Side chains at a nanobody's interface with a DUF2087 domain

The nanobody covered a helical face and its adjoining loops on a DUF2087 domain-containing protein from Spirochaetota, a surface mixing hydrophobic and charged side chains. All structures and binding outcomes here were computed, and none was measured in an experiment.

Target sequence: MTFMENVENLKTIVNSDGIIIRWPKKKEEKRAVLEYLITKFEKGCKYSELEVNLIIKKWHSFGDHSLLRRELYDAFLMDRSPDCSEYWVHETE

Starting nanobody: QVQLQESGGGLVQAGGSLRLSCAASGNTSGLGFMGWYRQAPGKEREFVAAILRGGMTIYADSVKGRFTISRDNAKNTVYLQMNSLKPEDTAVYYCASGGTKYWGQGTQVTVSS

Predicted structure:
């Protein structure tokens, strides 16, 4: 049941072009969006905030890259330097 | 310590094409994002196009369909194929990486009407 619900929910959140078209309310859906979004970043690379924003802007359509960038950090999917000059995909220990 | 060197600029008539190159050298192992910005006289630098190490591309709306960015990872070189050039594309084109931490010196592109 959850598999079919996840497919149905993703269709209303991520369109056929792979674009995130809304920020969902449910916690599990938020996590799924972020897990999808982090796949657009390459491990082992460092990004500036500008570069992170450019990637996020490519993959969503509701105009809130700052929200998504913060959510990636808060979800421990993306790390950053203390001065926010560098970002990178979180590597599991 | 990354050095970026642009080449391929020049004068071209409207409707023409140019191909810019940006060779990167130095400690490039952590740089996944390479791109192009441009600056026309009296204006702010603006984003043009970028490519990630894995090949994902991002374009400014003003150049979509006319410009193509590509990357040769073995040569640490990024290319910008500029087709259907317009006078509005006249600018100094800068290669950038590391979140614009590293910049080339720029190459002039002039598109005559």
């Amino acid at each position: 049941m959850t598999f079919m619900e996840n497919v149905e929910n993703l269709k209303t959140i991520v369109n056929s072009d792979g674009i995130i078209i809304r920020w969902p309310k449910k916690k599990e859906e938020k996590r799924a969006v972020l897990e999808y979004l982090i796949t657009k970043f390459e491990k082992g690379c460092k990004y500036s905030e500008l570069e992170v924003n450019l990637i996020i802007k490519k993959w969503h359509s509701f105009g809130d890259h700052s929200l998504l960038r913060r959510e990636l950090y808060d979800a421990f999917l993306m790390d950053r330097s203390p001065d926010c000059s560098e970002y990178w995909v979180h590597e599991t220990e | 310590q990354v050095q970026l060197q642009e080449s391929g600029g020049g004068l071209v008539q409207a409707g023409g094409s140019l191909r810019l190159s940006c060779a990167a050298s130095g400690n490039t192992s952590g740089l996944g994002f390479m791109g192009w910005y441009r600056q026309a006289p009296g204006k702010e630098r603006e984003f043009v196009a970028a490519i990630l190490r894995g090949g994902m591309t991002i374009y400014a709306d003003s150049v979509k369909g006319r410009f193509t960015i590509s990357r040769d990872n073995a040569k640490n070189t990024v290319y910008l194929q500029m087709n259907s050039l317009k006078p509005e594309d006249t600018a100094v084109y800068y290669c950038a990486s590391g979140g614009t931490k590293y910049w080339g010196q720029g190459t002039q592109v002039t598109v005559s009407s």

Numbering runs sequentially along each chain and follows no antibody scheme. Every substitution was made in the binder, on the best design so far, and judged against that design.

Trial 1. The substitution p.Leu52Phe replaced a CDR2 leucine that packed against target Glu42 and Ile55. The predicted change in binding was a large decrease. No reliable complex emerged, perhaps because the rigid ring could not fit where leucine had.

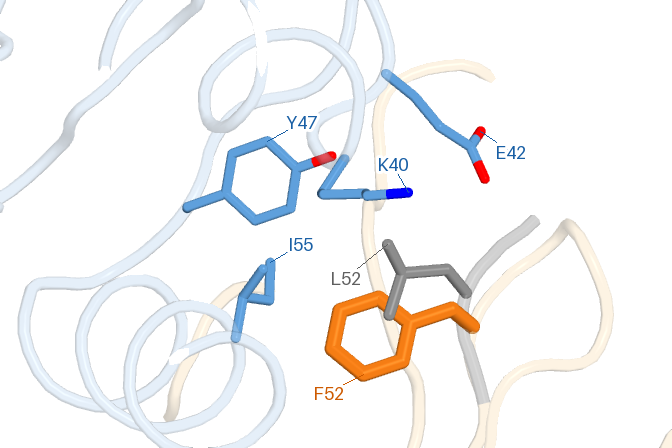
Close-up of p.Leu52Phe with target Lys40, Glu42, Tyr47 and Ile55, showing the old side chain gray, the new one orange and target residues blue. Throughout, dashed lines are the polar contacts of just the one model drawn; the text goes by what most predictions agree on, which may be fewer bonds.

Trial 2. In CDR2, p.Thr57Tyr changed a residue whose backbone hydrogen-bonded to target Lys58. Interaction was predicted to be disfavoured. The bond survived, so the contacts did not explain the loss.

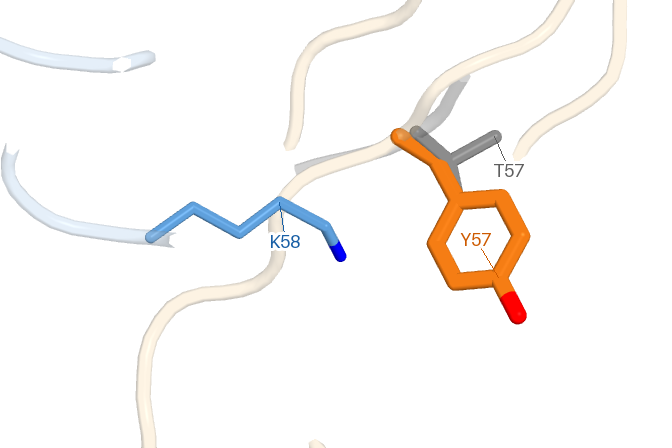
The p.Thr57Tyr substitution beside target Lys58.

Trial 3. Binder Ile58, in CDR2, lay against target Leu54 and Ile55. With p.Ile58His in place, the binder was expected to bind far worse. Its placement became uncertain; a polar ring probably suited this hydrophobic patch poorly.

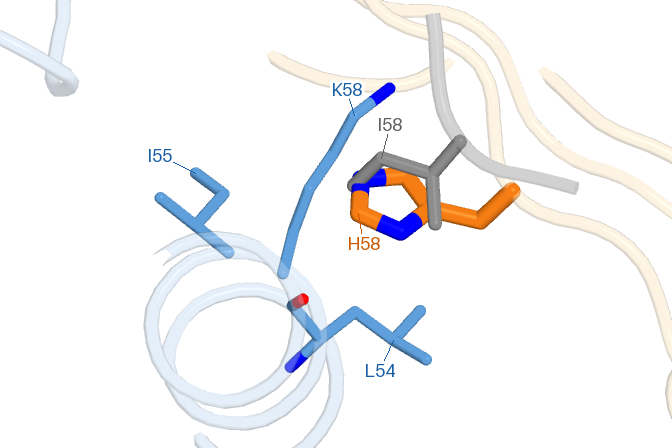
The p.Ile58His substitution with target Leu54, Ile55 and Lys58.

Trial 4. Here p.Arg53Lys altered CDR2's salt-bridge partner for target Glu42, while p.Gly99Asp replaced a CDR3 glycine whose backbone bonded to target Glu51. Computed binding fell sharply, and no dependable pose was found. Lysine's shorter reach or an acid near Glu51 could have been responsible.

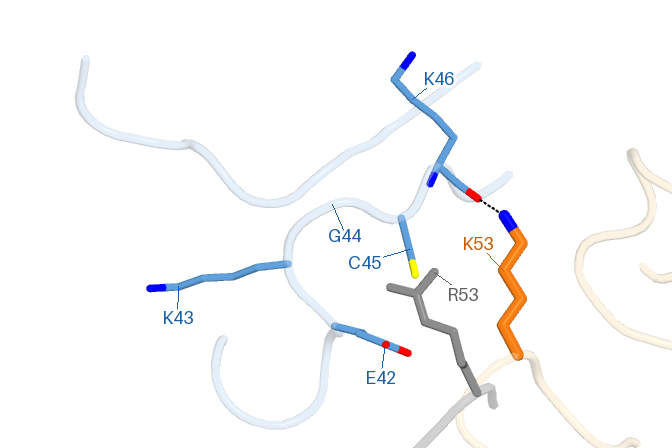
The p.Arg53Lys substitution beside the target loop from Glu42 to Lys46.

Trial 5. In CDR1, p.Phe33Tyr added a hydroxyl to a ring touching target Tyr47, Glu51, Leu54 and Ile55, while p.Arg53Asp reversed the charge facing Glu42. Predicted interaction was essentially unaffected, and the starting design stayed. The binder shifted: Tyr33 packed against Cys45, Tyr47 and Glu51 and hydrogen-bonded to Glu42 and Glu51, while framework Tyr37 also bonded to Glu51. Asp53 made a backbone bond to Glu42 but brought like charges together, and binder Gly54 and Gly99 lost their bonds. Gains and losses may have cancelled.

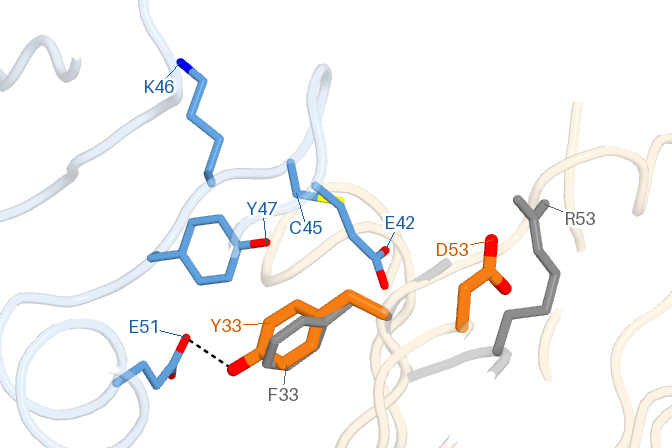
The p.Phe33Tyr and p.Arg53Asp substitutions with target Glu42, Tyr47 and Glu51, the old binder laid onto the new pose.

Trial 6. This trial paired p.Gly30Arg, at a CDR1 backbone bond to target Lys46, with p.Ile58Trp, against target Leu54 and Ile55. The modelled binder bound much more weakly. Arg30 kept the bond but put positive charge near Lys46. Trp58 added contact with target Lys58 and a bond to Leu54's backbone, while binder Met56 lost Ile55. Repulsion, crowding or both may have outweighed the additions.

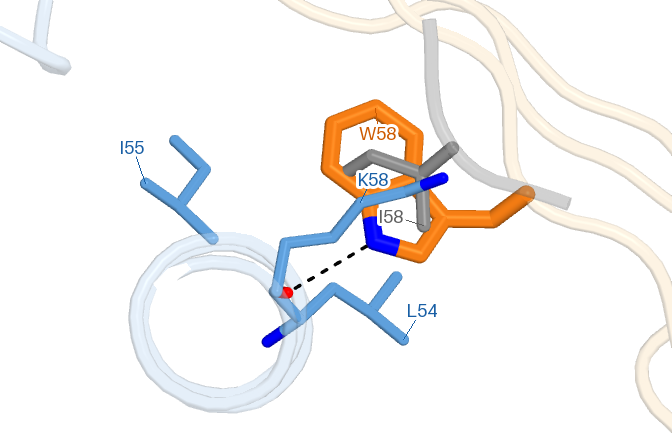
The p.Ile58Trp substitution with target Leu54, Ile55 and Lys58.

Trial 7. The substitution p.Phe33Asp removed the ring resting on target Tyr47, Glu51, Leu54 and Ile55. A large decrease in binding was predicted. No trustworthy complex formed, plausibly because aspartate gave up the aromatic packing and placed an acid near Glu51.

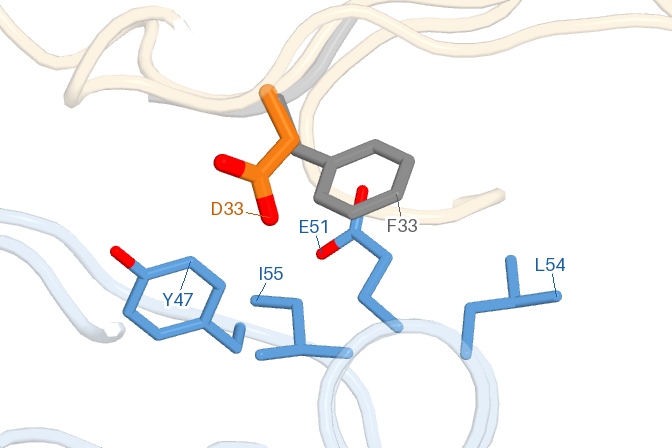
The p.Phe33Asp variant laid onto the earlier design's pose, with target Tyr47, Glu51, Leu54 and Ile55.

Trial 8. Under p.Arg53Val, which replaced the arginine paired with target Glu42, predicted interaction was strongly disfavoured. Short, uncharged valine only grazed Glu42. This suggested that the salt bridge mattered, at least without the rearrangement seen in trial 5.

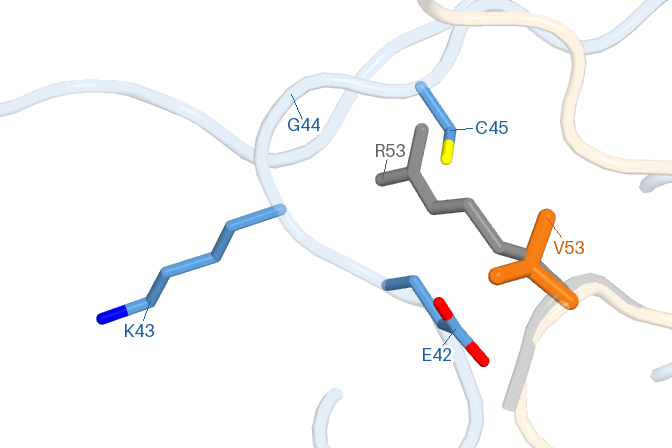
The p.Arg53Val substitution beside target Glu42, Lys43, Gly44 and Cys45.

Trial 9. Binder Leu52 packed against target Glu42 and Ile55, and CDR3's Thr100 brushed target Leu50. With p.Leu52Arg and p.Thr100Ser, the binder was expected to bind far worse. Its pose was unresolved. A long, charged residue at 52 may have fitted badly, though neither change was tested alone.

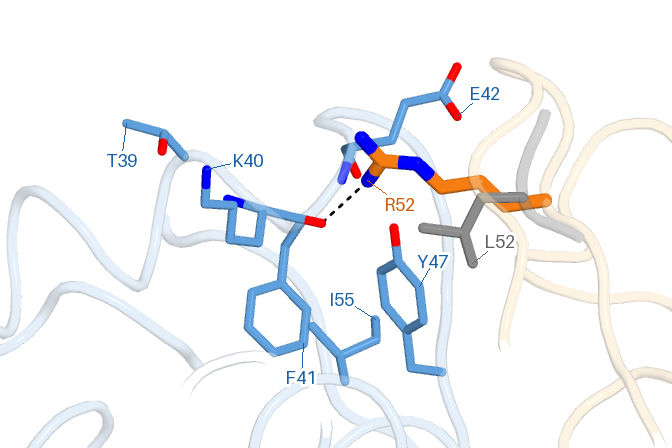
The p.Leu52Arg substitution with target Lys40, Glu42, Tyr47 and Ile55.

Trial 10. In CDR2, p.Met56Tyr replaced a methionine lying against target Ile55, Lys58 and Trp59. Computed binding dropped steeply. No convincing pose remained, suggesting that a stiff ring could not follow this surface as flexible methionine had.

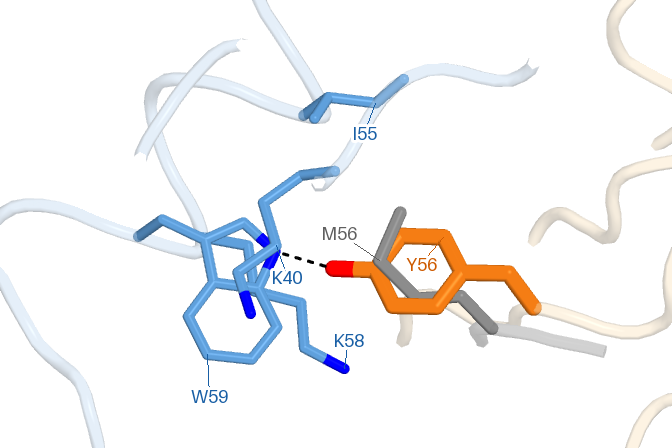
The p.Met56Tyr substitution with target Ile55, Lys58 and Trp59.

Trial 11. Next came p.Thr57Asp, at the backbone bond to target Lys58, and p.Thr100Gln, at the light contact with target Leu50. Predicted interaction was favoured, and both were carried forward. Asp57 kept the bond, and Gln100 brushed Ser48, Leu50 and Glu51. Binder Leu52 gained Tyr47 and binder Ile58 gained Lys58, while Phe33 lost Leu54. Charge attraction at 57 or longer reach at 100 may have helped.

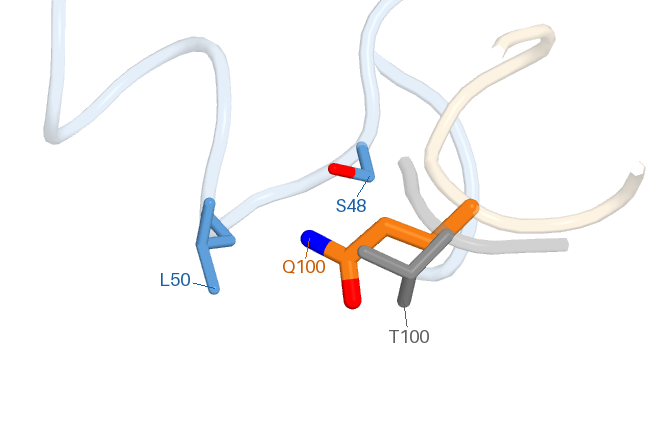
The p.Thr100Gln substitution with target Ser48 and Leu50.

Trial 12. The pair p.Leu31Phe and p.Leu52Trp enlarged a CDR1 residue grazing target Cys45 and the leucine now against Glu42 and Tyr47. The binder was modelled as binding much worse and could not be placed reliably. Excess bulk at 52 would agree with trial 1, although Phe31 may have contributed.

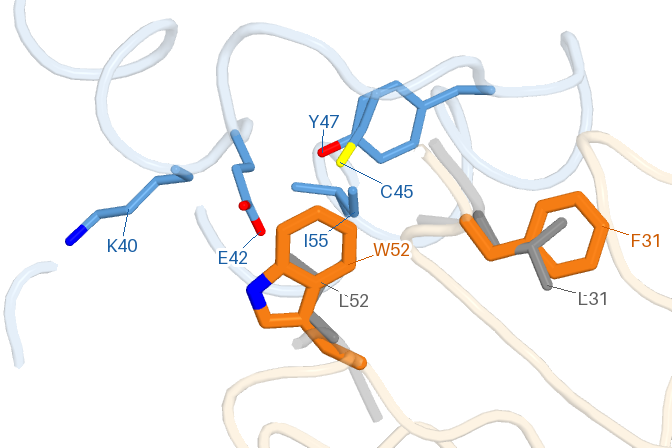
The p.Leu52Trp and p.Leu31Phe substitutions with target Glu42, Cys45, Tyr47 and Ile55.

Trial 13. Here p.Gly32Asn changed a CDR1 glycine skimming target Cys45, Lys46 and Tyr47, and p.Met56Leu changed the contact with Ile55, Lys58 and Trp59. The predicted change was a large decrease, with no settled pose. Branching at 56 or crowding at 32 could each have explained it.

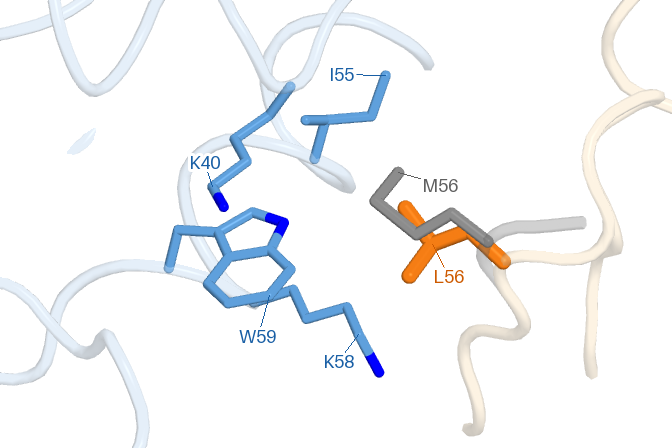
The p.Met56Leu substitution with target Ile55, Lys58 and Trp59.

Trial 14. The substitutions p.Gly32Pro and p.Gly55Arg replaced glycines lightly touching target residues 45 to 47 and, from CDR2, Glu42. Modelled interaction was disfavoured. Pro32 packed against Cys45 and Tyr47, but Arg55 found no stable partner, and binder Leu52 lost Glu42 and Tyr47. Losing either glycine may have distorted its loop.

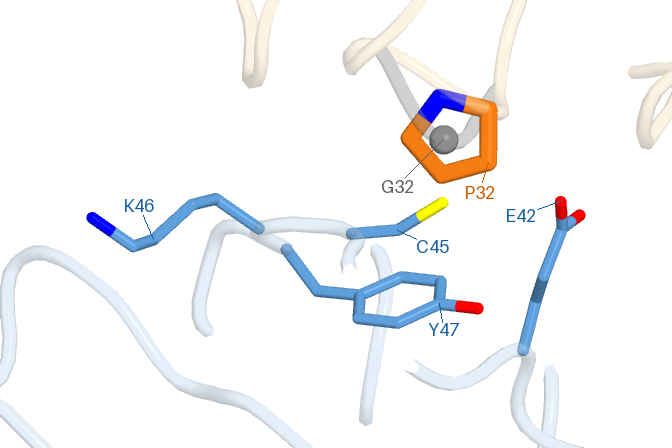
The p.Gly32Pro substitution with target Glu42, Cys45, Lys46 and Tyr47.

Trial 15. Binder Arg53 formed the salt bridge to target Glu42, which binder Gly55 only skimmed. With p.Arg53Gly and p.Gly55Leu, expected binding was far weaker, and the pose was uncertain. Losing the bridge was a likely cause, as in trial 8, though Leu55 may also have strained the loop.

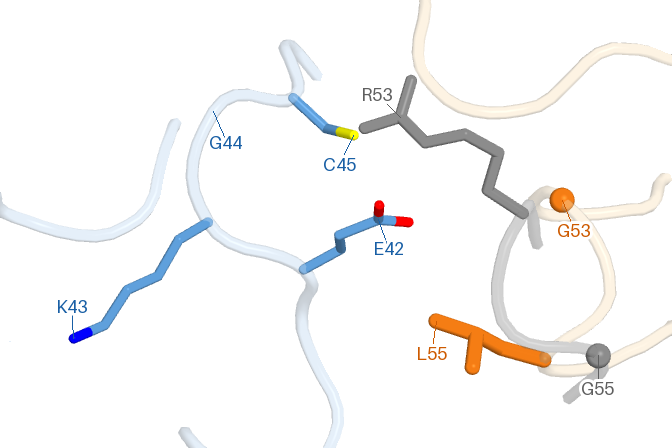
The p.Arg53Gly and p.Gly55Leu substitutions beside the target loop from Glu42 to Cys45.

Trial 16. The substitution p.Asp57Gln neutralised the residue whose backbone bonded to target Lys58. Predicted binding increased, and Gln57 was kept. That bond persisted, Arg53 added a backbone bond to Glu42, and Gln100 packed against Ser48. The Tyr47 and Lys58 packing gained in trial 11 disappeared, as did Gly99's bond to Glu51. Negative charge at 57 thus seemed unnecessary, and the benefit was probably indirect.

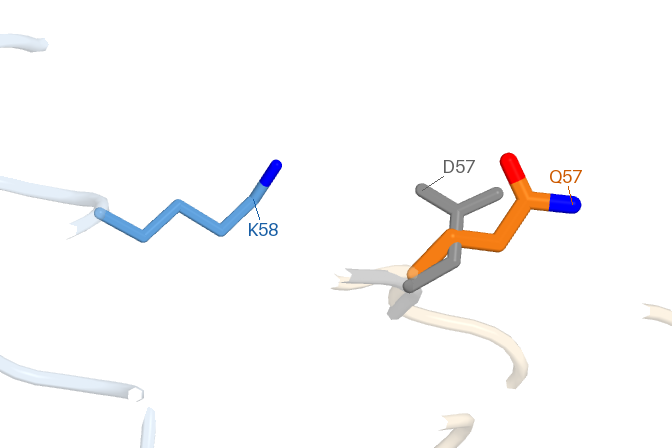
The p.Asp57Gln substitution beside target Lys58.

Trial 17. Here p.Phe33Tyr, against target Tyr47, Glu51 and Ile55, accompanied p.Gly54Ser, at a CDR2 backbone bond to Glu42. Interaction was predicted to be heavily disfavoured. Ser54 kept its bond, but Tyr33 lost Ile55 without gaining hydrogen bonds, and binder Ile58 lost target Leu54. Serine may have hindered the shift seen in trial 5, leaving the hydroxyl without a partner.

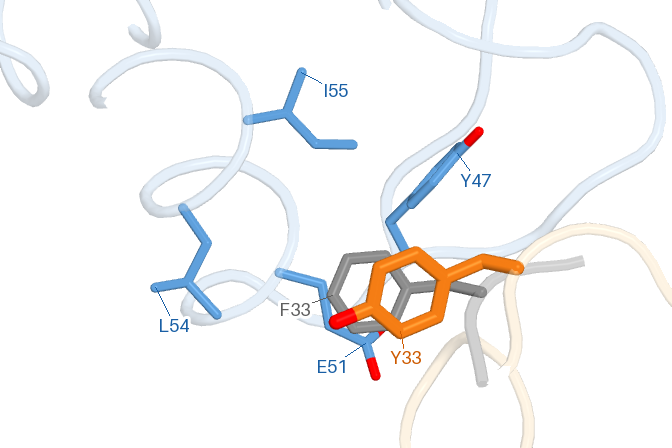
The p.Phe33Tyr substitution with target Tyr47, Glu51, Leu54 and Ile55.

Trial 18. Again p.Phe33Tyr altered the ring against target Tyr47, Glu51 and Ile55, now with p.Ser97Lys at a CDR3 position lacking stable target contact. The binder was expected to bind better, and both were kept. It shifted: Tyr33 packed against Cys45, Tyr47 and Glu51 and hydrogen-bonded to Glu42 and Glu51. Framework Tyr37 left Leu50 to bond with Glu51, and framework Phe47 took up Leu50. Leu52 lost Glu42, and Arg53 lost its backbone bond but kept its salt bridge. The new bonds probably helped, yet Tyr33 was never tested alone, and Lys97, still without a steady contact, may have acted indirectly.

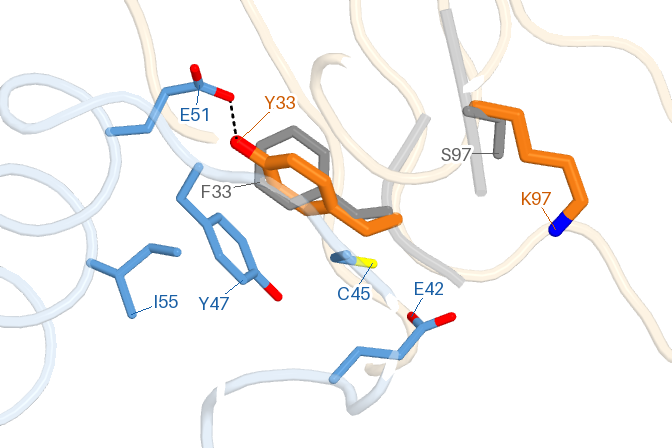
The p.Phe33Tyr and p.Ser97Lys substitutions with target Glu42, Cys45, Tyr47 and Glu51, the old binder laid onto the new pose.

The best design overall carried p.Phe33Tyr, p.Thr57Gln, p.Ser97Lys and p.Thr100Gln. It was predicted to bind far better than the start, with a confidently modelled interface.

Final nanobody: QVQLQESGGGLVQAGGSLRLSCAASGNTSGLGYMGWYRQAPGKEREFVAAILRGGMQIYADSVKGRFTISRDNAKNTVYLQMNSLKPEDTAVYYCAKGGQKYWGQGTQVTVSS

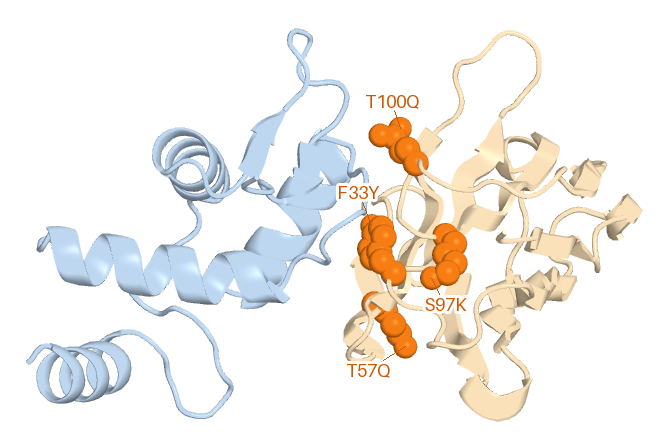
The whole final complex, target pale blue and binder pale orange, with side chains differing from the start as orange spheres.

For this target, the predictions favoured an aromatic residue at binder position 33 against target Tyr47, with Tyr33 and Tyr37 bonding to Glu51 in the shifted pose, and arginine at 53 to pair with Glu42. The helical face suited the existing hydrophobic side chains: Phe47 over Leu50 and Leu54, Leu52 on Ile55, Met56 on Lys58 and Trp59, and Ile58 on Leu54 and Lys58. Glutamine was preferred at 57 and retained at 100, where it bonded to the backbones of target Lys46 and Ser85. Binder Gly98 and Lys101 added bonds to the backbones of target Lys46 and Gly44.

The predictions argued against rings at 52, 56, 57 and 58, an acid at 33 and valine at 53. Replacing binder glycines 30, 32, 54, 55 or 99 also looked unfavourable, although each was changed only alongside another substitution.